Minibinder design against an immunity 22 family protein

A tryptophan on a β-strand marks this site on the target, an immunity 22 family protein from an unclassified Niallia. All structures and binding outcomes here were predicted by computation, and none was measured.

Target sequence: MGNPGVMSLWIGNFKTKNNLKEYIEIKLDEVGDRIQSEFMNDFGMDFTSYNQDLLEISFRAVPTASLTTLLSGSSYESVILLQFVEHYGEVFSETYDSVIKL

Starting binder, 81 residues: MKFKLKNSKHEFEFIFLSFNDDDDEIFFFIVEFPKDDDGNSMQMLIAGSKDDFEISETRDDDGKLILYIKFGNLTLILEEV

In the starting model, the binder's fourth strand paired with the target strand carrying that tryptophan, W10. Mutations always refer to the binder, and each candidate was made from the best design so far and compared with it.

1. L5R changed a first-strand leucine that rested on target F43. Once it was introduced, the predicted interaction weakened. The arginine formed a salt bridge with target D42 and hydrogen bonds to the N41 and D42 backbone, but binder S8 and H10 lost their bonds to D42. A charge may have suited the surface beside F43 less well than a nonpolar side chain.

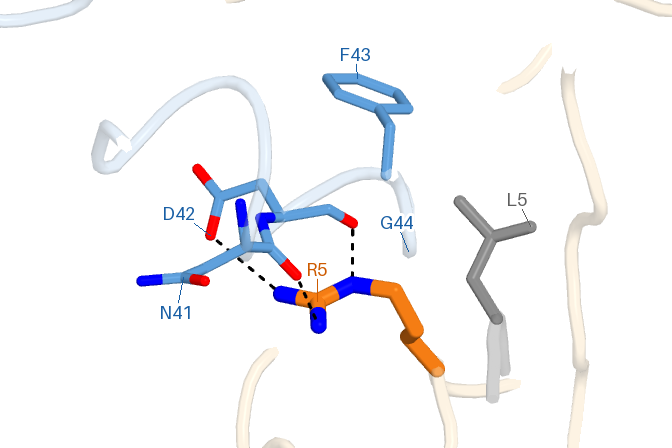
L5R beside target N41, D42, F43 and G44, with the old side chain gray, the new one orange and target residues blue. Each close-up shows one of several predicted models, with close polar atoms joined by dashes; the text counts only contacts that most of the models share.

2. F19L shortened a second-strand residue lying against target H87, and D52N neutralised a loop residue on target V6. Under this variant, modelled binding was about the same. Binder L19 lost steady contact, while N52 stayed on V6 and bonded to the target G5 backbone. Either both changes were minor or they offset each other.

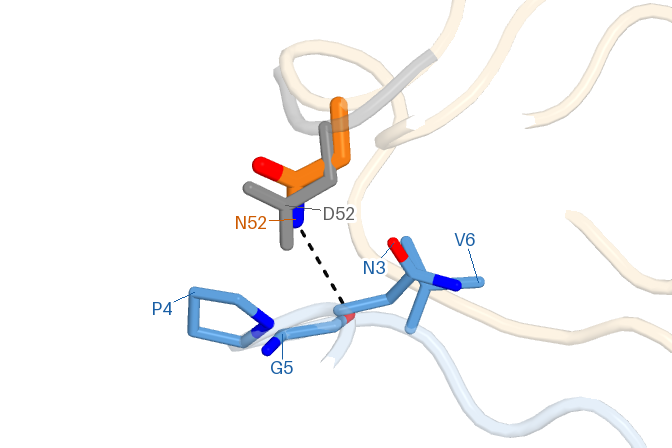
D52N beside target N3, P4, G5 and V6.

3. F19I replaced the same ring on target H87, and I69L changed a sixth-strand residue with no steady target contact. Predicted affinity was maintained. Binder I19 still met H87, and L69 remained off the interface. With the previous candidate, this suggested that position 19 did not need an aromatic ring.

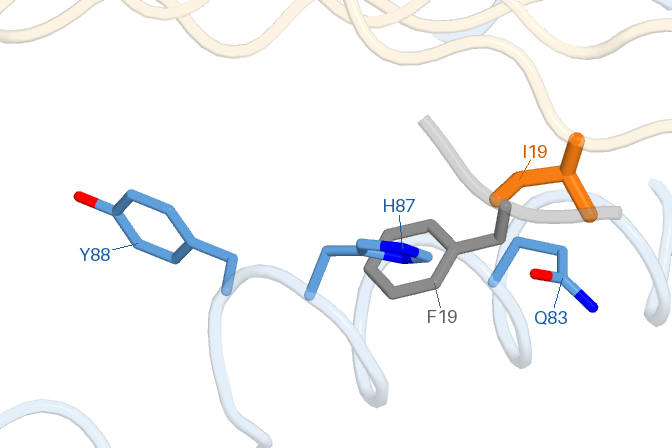
F19I beside target Q83, H87 and Y88.

4. A47T and G48N enlarged two fourth-strand residues: the alanine paired with the target M7 backbone, and the glycine grazed target G5, V6 and I80. The pair made the binder bind worse in the prediction. Binder T47 kept the pairing and reached I80, and N48 met V6, but binder I30 left target F84. Crowding was a possible cause, though neither mutation was tested alone.

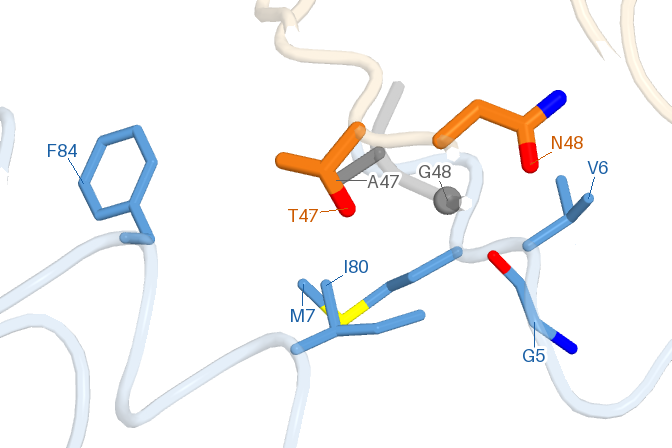
A47T and G48N beside target G5, V6, M7, I80 and F84.

5. I46V trimmed a fourth-strand residue that brushed target V6, M7 and S8, while G72D altered a loop glycine just touching target N3. Once both were introduced, the predicted interaction strengthened, and they were carried forward. Neither new residue made more than glancing contact. Elsewhere, binder M42 reached target I100 and binder F33 reached target D42, but both contacts had also appeared in candidate 3, so they did not explain the gain.

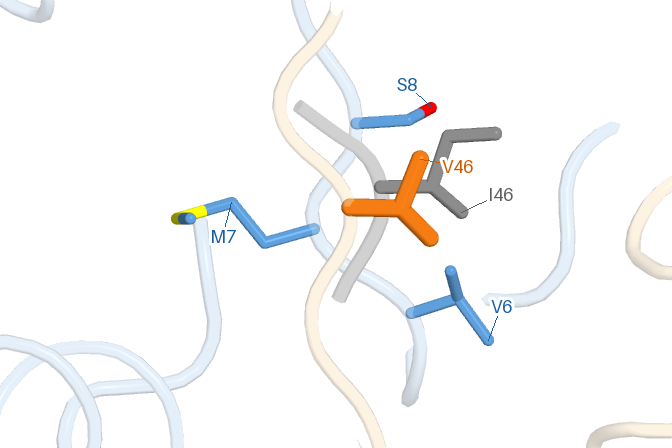
I46V beside target V6, M7 and S8.

6. M44P and L45K changed the middle of the fourth strand. The methionine lay on target W10 and F43, and the leucine paired with the target L9 backbone and touched I11 and F92. Under this variant, predicted binding was strongly disfavoured, and no reliable bound arrangement emerged. Proline distorts strands and lysine brings charge to a nonpolar surface, so either could have been responsible.

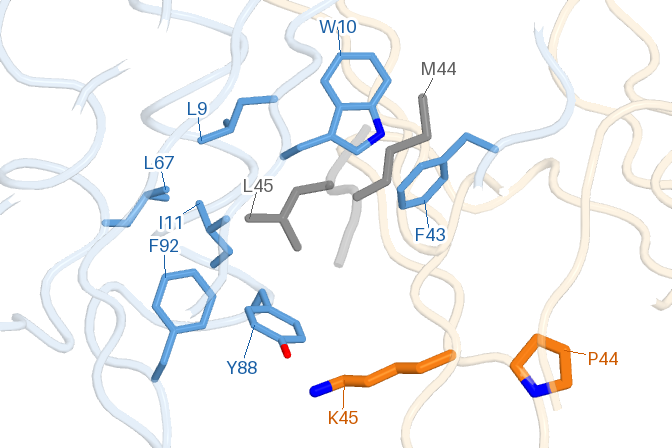
L45K and M44P, laid onto the earlier design's pose, beside target L9, W10, I11, F43, L67, Y88 and F92.

7. V31L lengthened a third-strand residue that skimmed target F43, and M44F replaced the methionine on target W10 and F43. Computed affinity held roughly level. Binder F44 kept both partners and added target S8, while L31 had no steady contact. Position 44 appeared to accept another large nonpolar side chain.

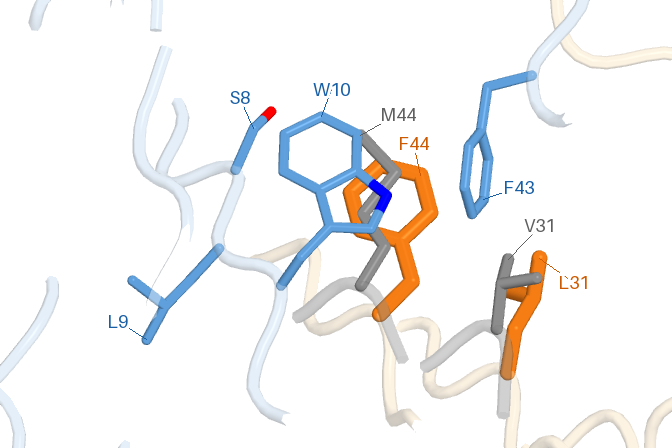
M44F and V31L beside target S8, L9, W10 and F43.

8. L5P replaced the leucine on target F43, and F33D replaced a loop phenylalanine on target D42 and F43. Together they made the binder bind worse in the model. Binder P5 still touched the target, but D33 sat close to the like charge of D42, and binder S8 and H10 lost their bonds there. Repulsion and a proline-disturbed strand were both plausible causes.

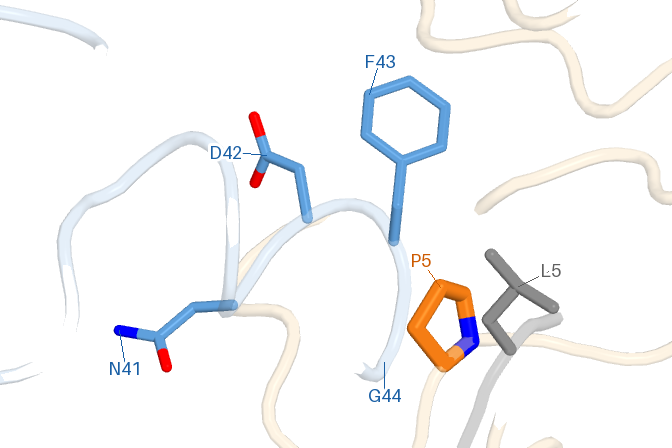
L5P beside target N41, D42, F43 and G44.

9. A47I enlarged the alanine that paired with and touched target M7, and T75W enlarged a seventh-strand residue that grazed target G44. Once they were introduced, the modelled interaction weakened. Binder I47 reached target F84, but W75 found no steady partner, and contacts with target I11, Q83 and Y88 were lost elsewhere. As in candidate 4, a β-branched residue at 47 may have shifted the fit, although it again came with a second mutation.

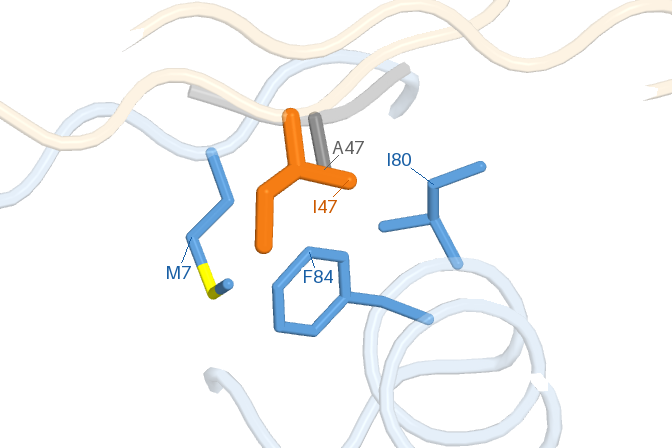
A47I beside target M7, I80 and F84.

10. F33M exchanged the loop ring on target D42 and F43 for a flexible nonpolar chain. Under this variant, predicted binding was essentially unaffected. Binder M33 touched only D42, while binder F12 picked up F43, perhaps making up for the lost ring.

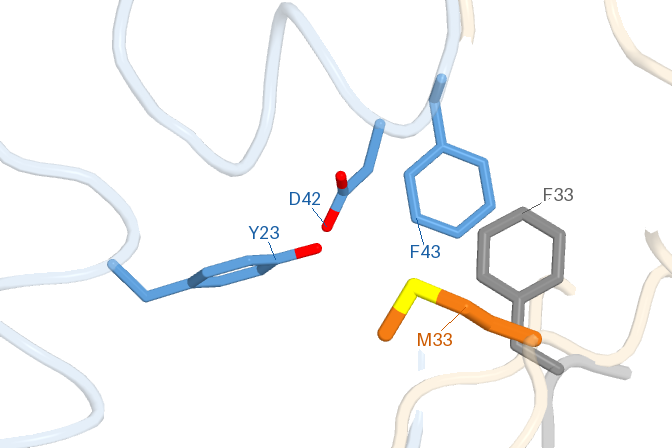
F33M beside target Y23, D42 and F43.

11. L5F enlarged the leucine on target F43, and F33M again replaced the ring on target D42 and F43. Predicted affinity improved, and both were carried forward. Binder F5 and M33 each lay against F43, and binder K35 gained a salt bridge with target E94. Since F33M alone had been neutral, the gain probably came from L5F or from the combination, perhaps through fuller coverage of F43.

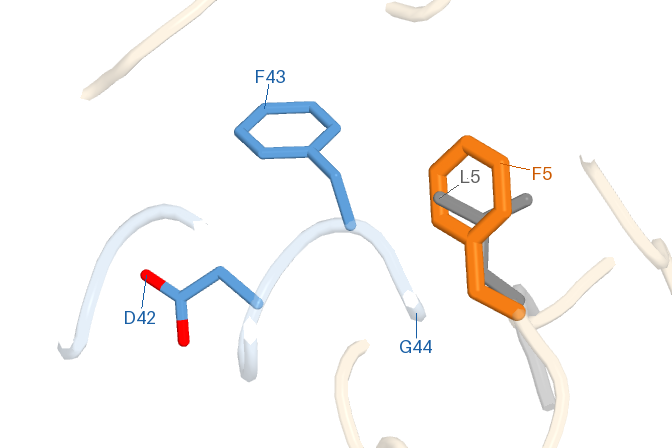
L5F beside target D42, F43 and G44.

12. Q43T shortened a fourth-strand residue that paired with the target I11 backbone and hydrogen-bonded to Y96. It made the binder bind better in the prediction and was carried forward. Threonine kept the pairing but lost the Y96 bond, and the binder's H10 bond to target D42 and K35 bridge to target E94 also went. Binder F5 gained target G44. The contacts hardly explained the result; threonine's preference for strands may have helped.

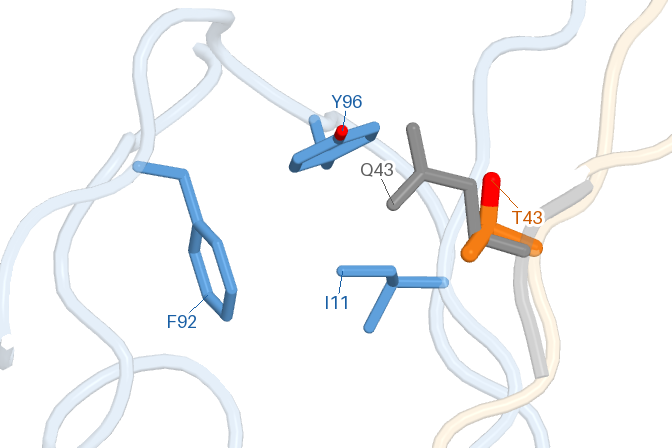
Q43T beside target I11, F92 and Y96.

13. F5M replaced the ring that now covered target D42, F43 and G44. Once it was introduced, the predicted interaction persisted almost unaltered. Binder M5 held only F43, and binder M33 lost that partner, but binder F12 moved onto D42 and F43. A long nonpolar chain seemed able to stand in for the ring.

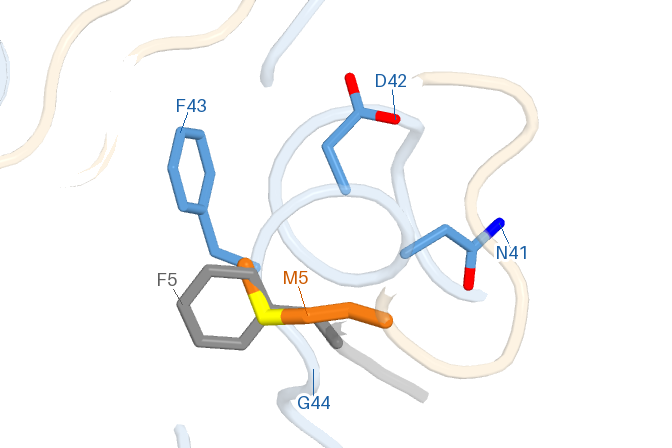
F5M beside target N41, D42, F43 and G44.

14. F5N made the same residue on target D42, F43 and G44 small and polar, while N73G changed a loop residue that brushed target S49. Under this variant, modelled binding was disfavoured. Binder N5 merely grazed the target and missed F43, while G73 still brushed S49. Changes elsewhere resembled those with F5M, which pointed to lost nonpolar packing at position 5, though the glycine could have contributed.

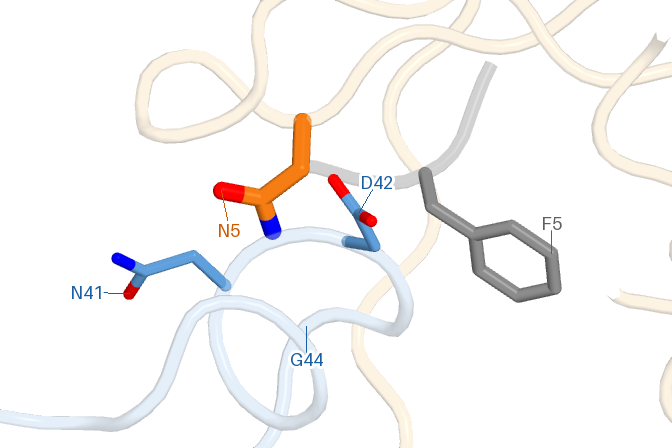
F5N, with the old binder laid onto the new pose, beside target N41, D42 and G44.

15. S8R changed a loop serine against target D42, and F28Y added a hydroxyl to a third-strand ring on target Q83, F84 and Y88. Predicted affinity worsened sharply. Binder R8 formed salt bridges with target E38 and D42, but Y28 kept only F84, and binder I26 left target I80. The new charge pairs may have failed to repay lost helix packing, but the two mutations were not separated.

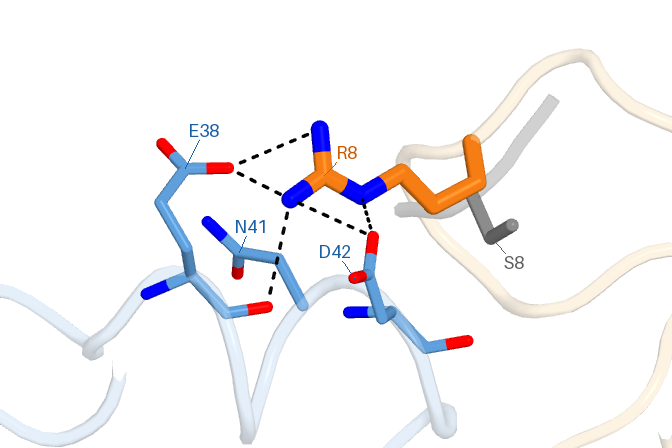
S8R beside target E38, N41 and D42.

16. F5I replaced the ring on target D42, F43 and G44, and M42K replaced a fourth-strand methionine nestled among target W10, I11, G12, F14, Y23, F43 and I100. The pair made the binder bind far worse in the model. Binder I5 still met F43, but K42 kept only F14 and Y23, and binder S41 lost its backbone bond to target N13. Charge in this nonpolar pocket was the likelier cause, though it was not tested alone.

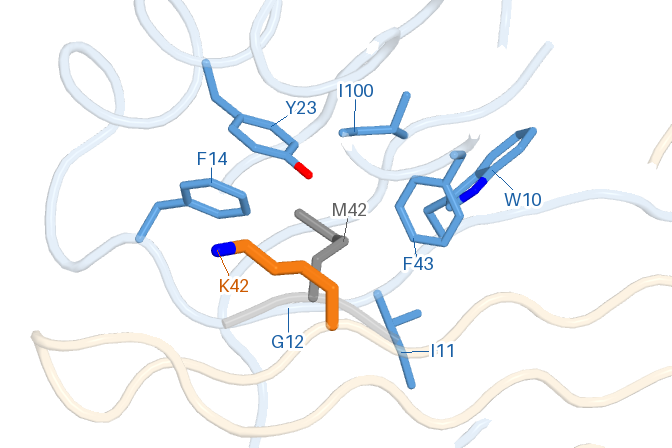
M42K beside target W10, I11, G12, F14, Y23, F43 and I100.

17. A47M lengthened the alanine paired with target M7, and F71W enlarged a sixth-strand ring on target V6 and S8. Once both were introduced, the computed interaction stayed about the same. Binder M47 kept the pairing and reached target I80, Q83 and F84, while binder I26 lost I80. Binder W71 stayed on V6 and hydrogen-bonded to target S8. Flexible methionine may have fitted more easily than the branched residues tried at 47.

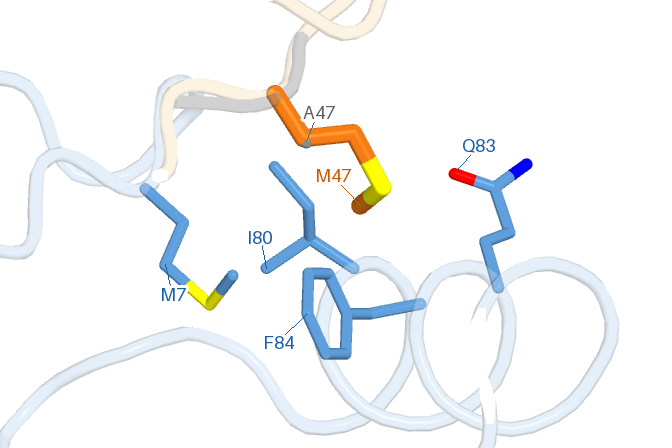
A47M beside target M7, I80, Q83 and F84.

18. V46L lengthened the fourth-strand valine now resting on target S8, and F71W again replaced the ring on target V6 and S8. Under this variant, predicted binding was practically unaffected. Binder L46 added target W10, and W71 again bonded to target S8. This patch appeared to tolerate extra bulk without rewarding it.

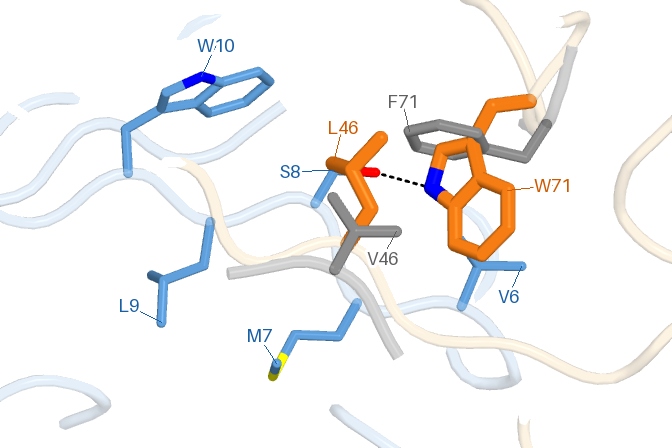
V46L and F71W beside target V6, M7, S8, L9 and W10.

The best design overall was candidate 12, carrying L5F, F33M, Q43T, I46V and G72D. It was predicted to bind far better than the starting binder, with a confidently modelled interface.

Final sequence: MKFKFKNSKHEFEFIFLSFNDDDDEIFFFIVEMPKDDDGNSMTMLVAGSKDDFEISETRDDDGKLILYIKFDNLTLILEEV

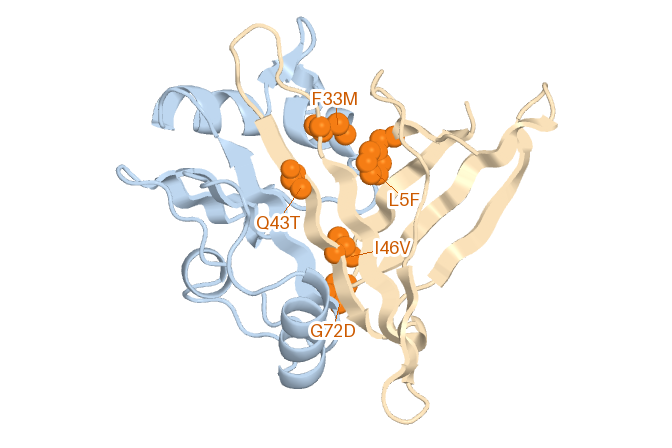
The whole final complex, with the target pale blue, the binder pale orange and side chains that differ from the start as orange spheres.

The predictions favoured a binder built on strand pairing, with binder positions 41, 43, 45 and 47 bonded to the backbone of target N13, I11, L9 and M7. Threonine served better than glutamine at 43. The neighbouring side chains were best kept nonpolar: methionine at 42 in the pocket by target W10, F14 and Y23, methionine or phenylalanine at 44, and leucine at 45 against target I11, F84 and F92.

On one flank, the models favoured covering target F43 with phenylalanine or methionine at binder positions 5 and 33. On the other, binder I26, F28 and I30 lay along the target helix bearing I80, F84 and Y88. Positions 19 and 71 tolerated other hydrophobic residues.

The changes to avoid, mostly inferred from paired mutations, were proline in the strands, lysine at 42 or 45, a polar residue at 5, an acid beside target D42, and β-branched residues at 47. Neither arginine aimed at target D42 improved predicted binding, and added salt bridges or hydrogen bonds were a poor guide to the outcome.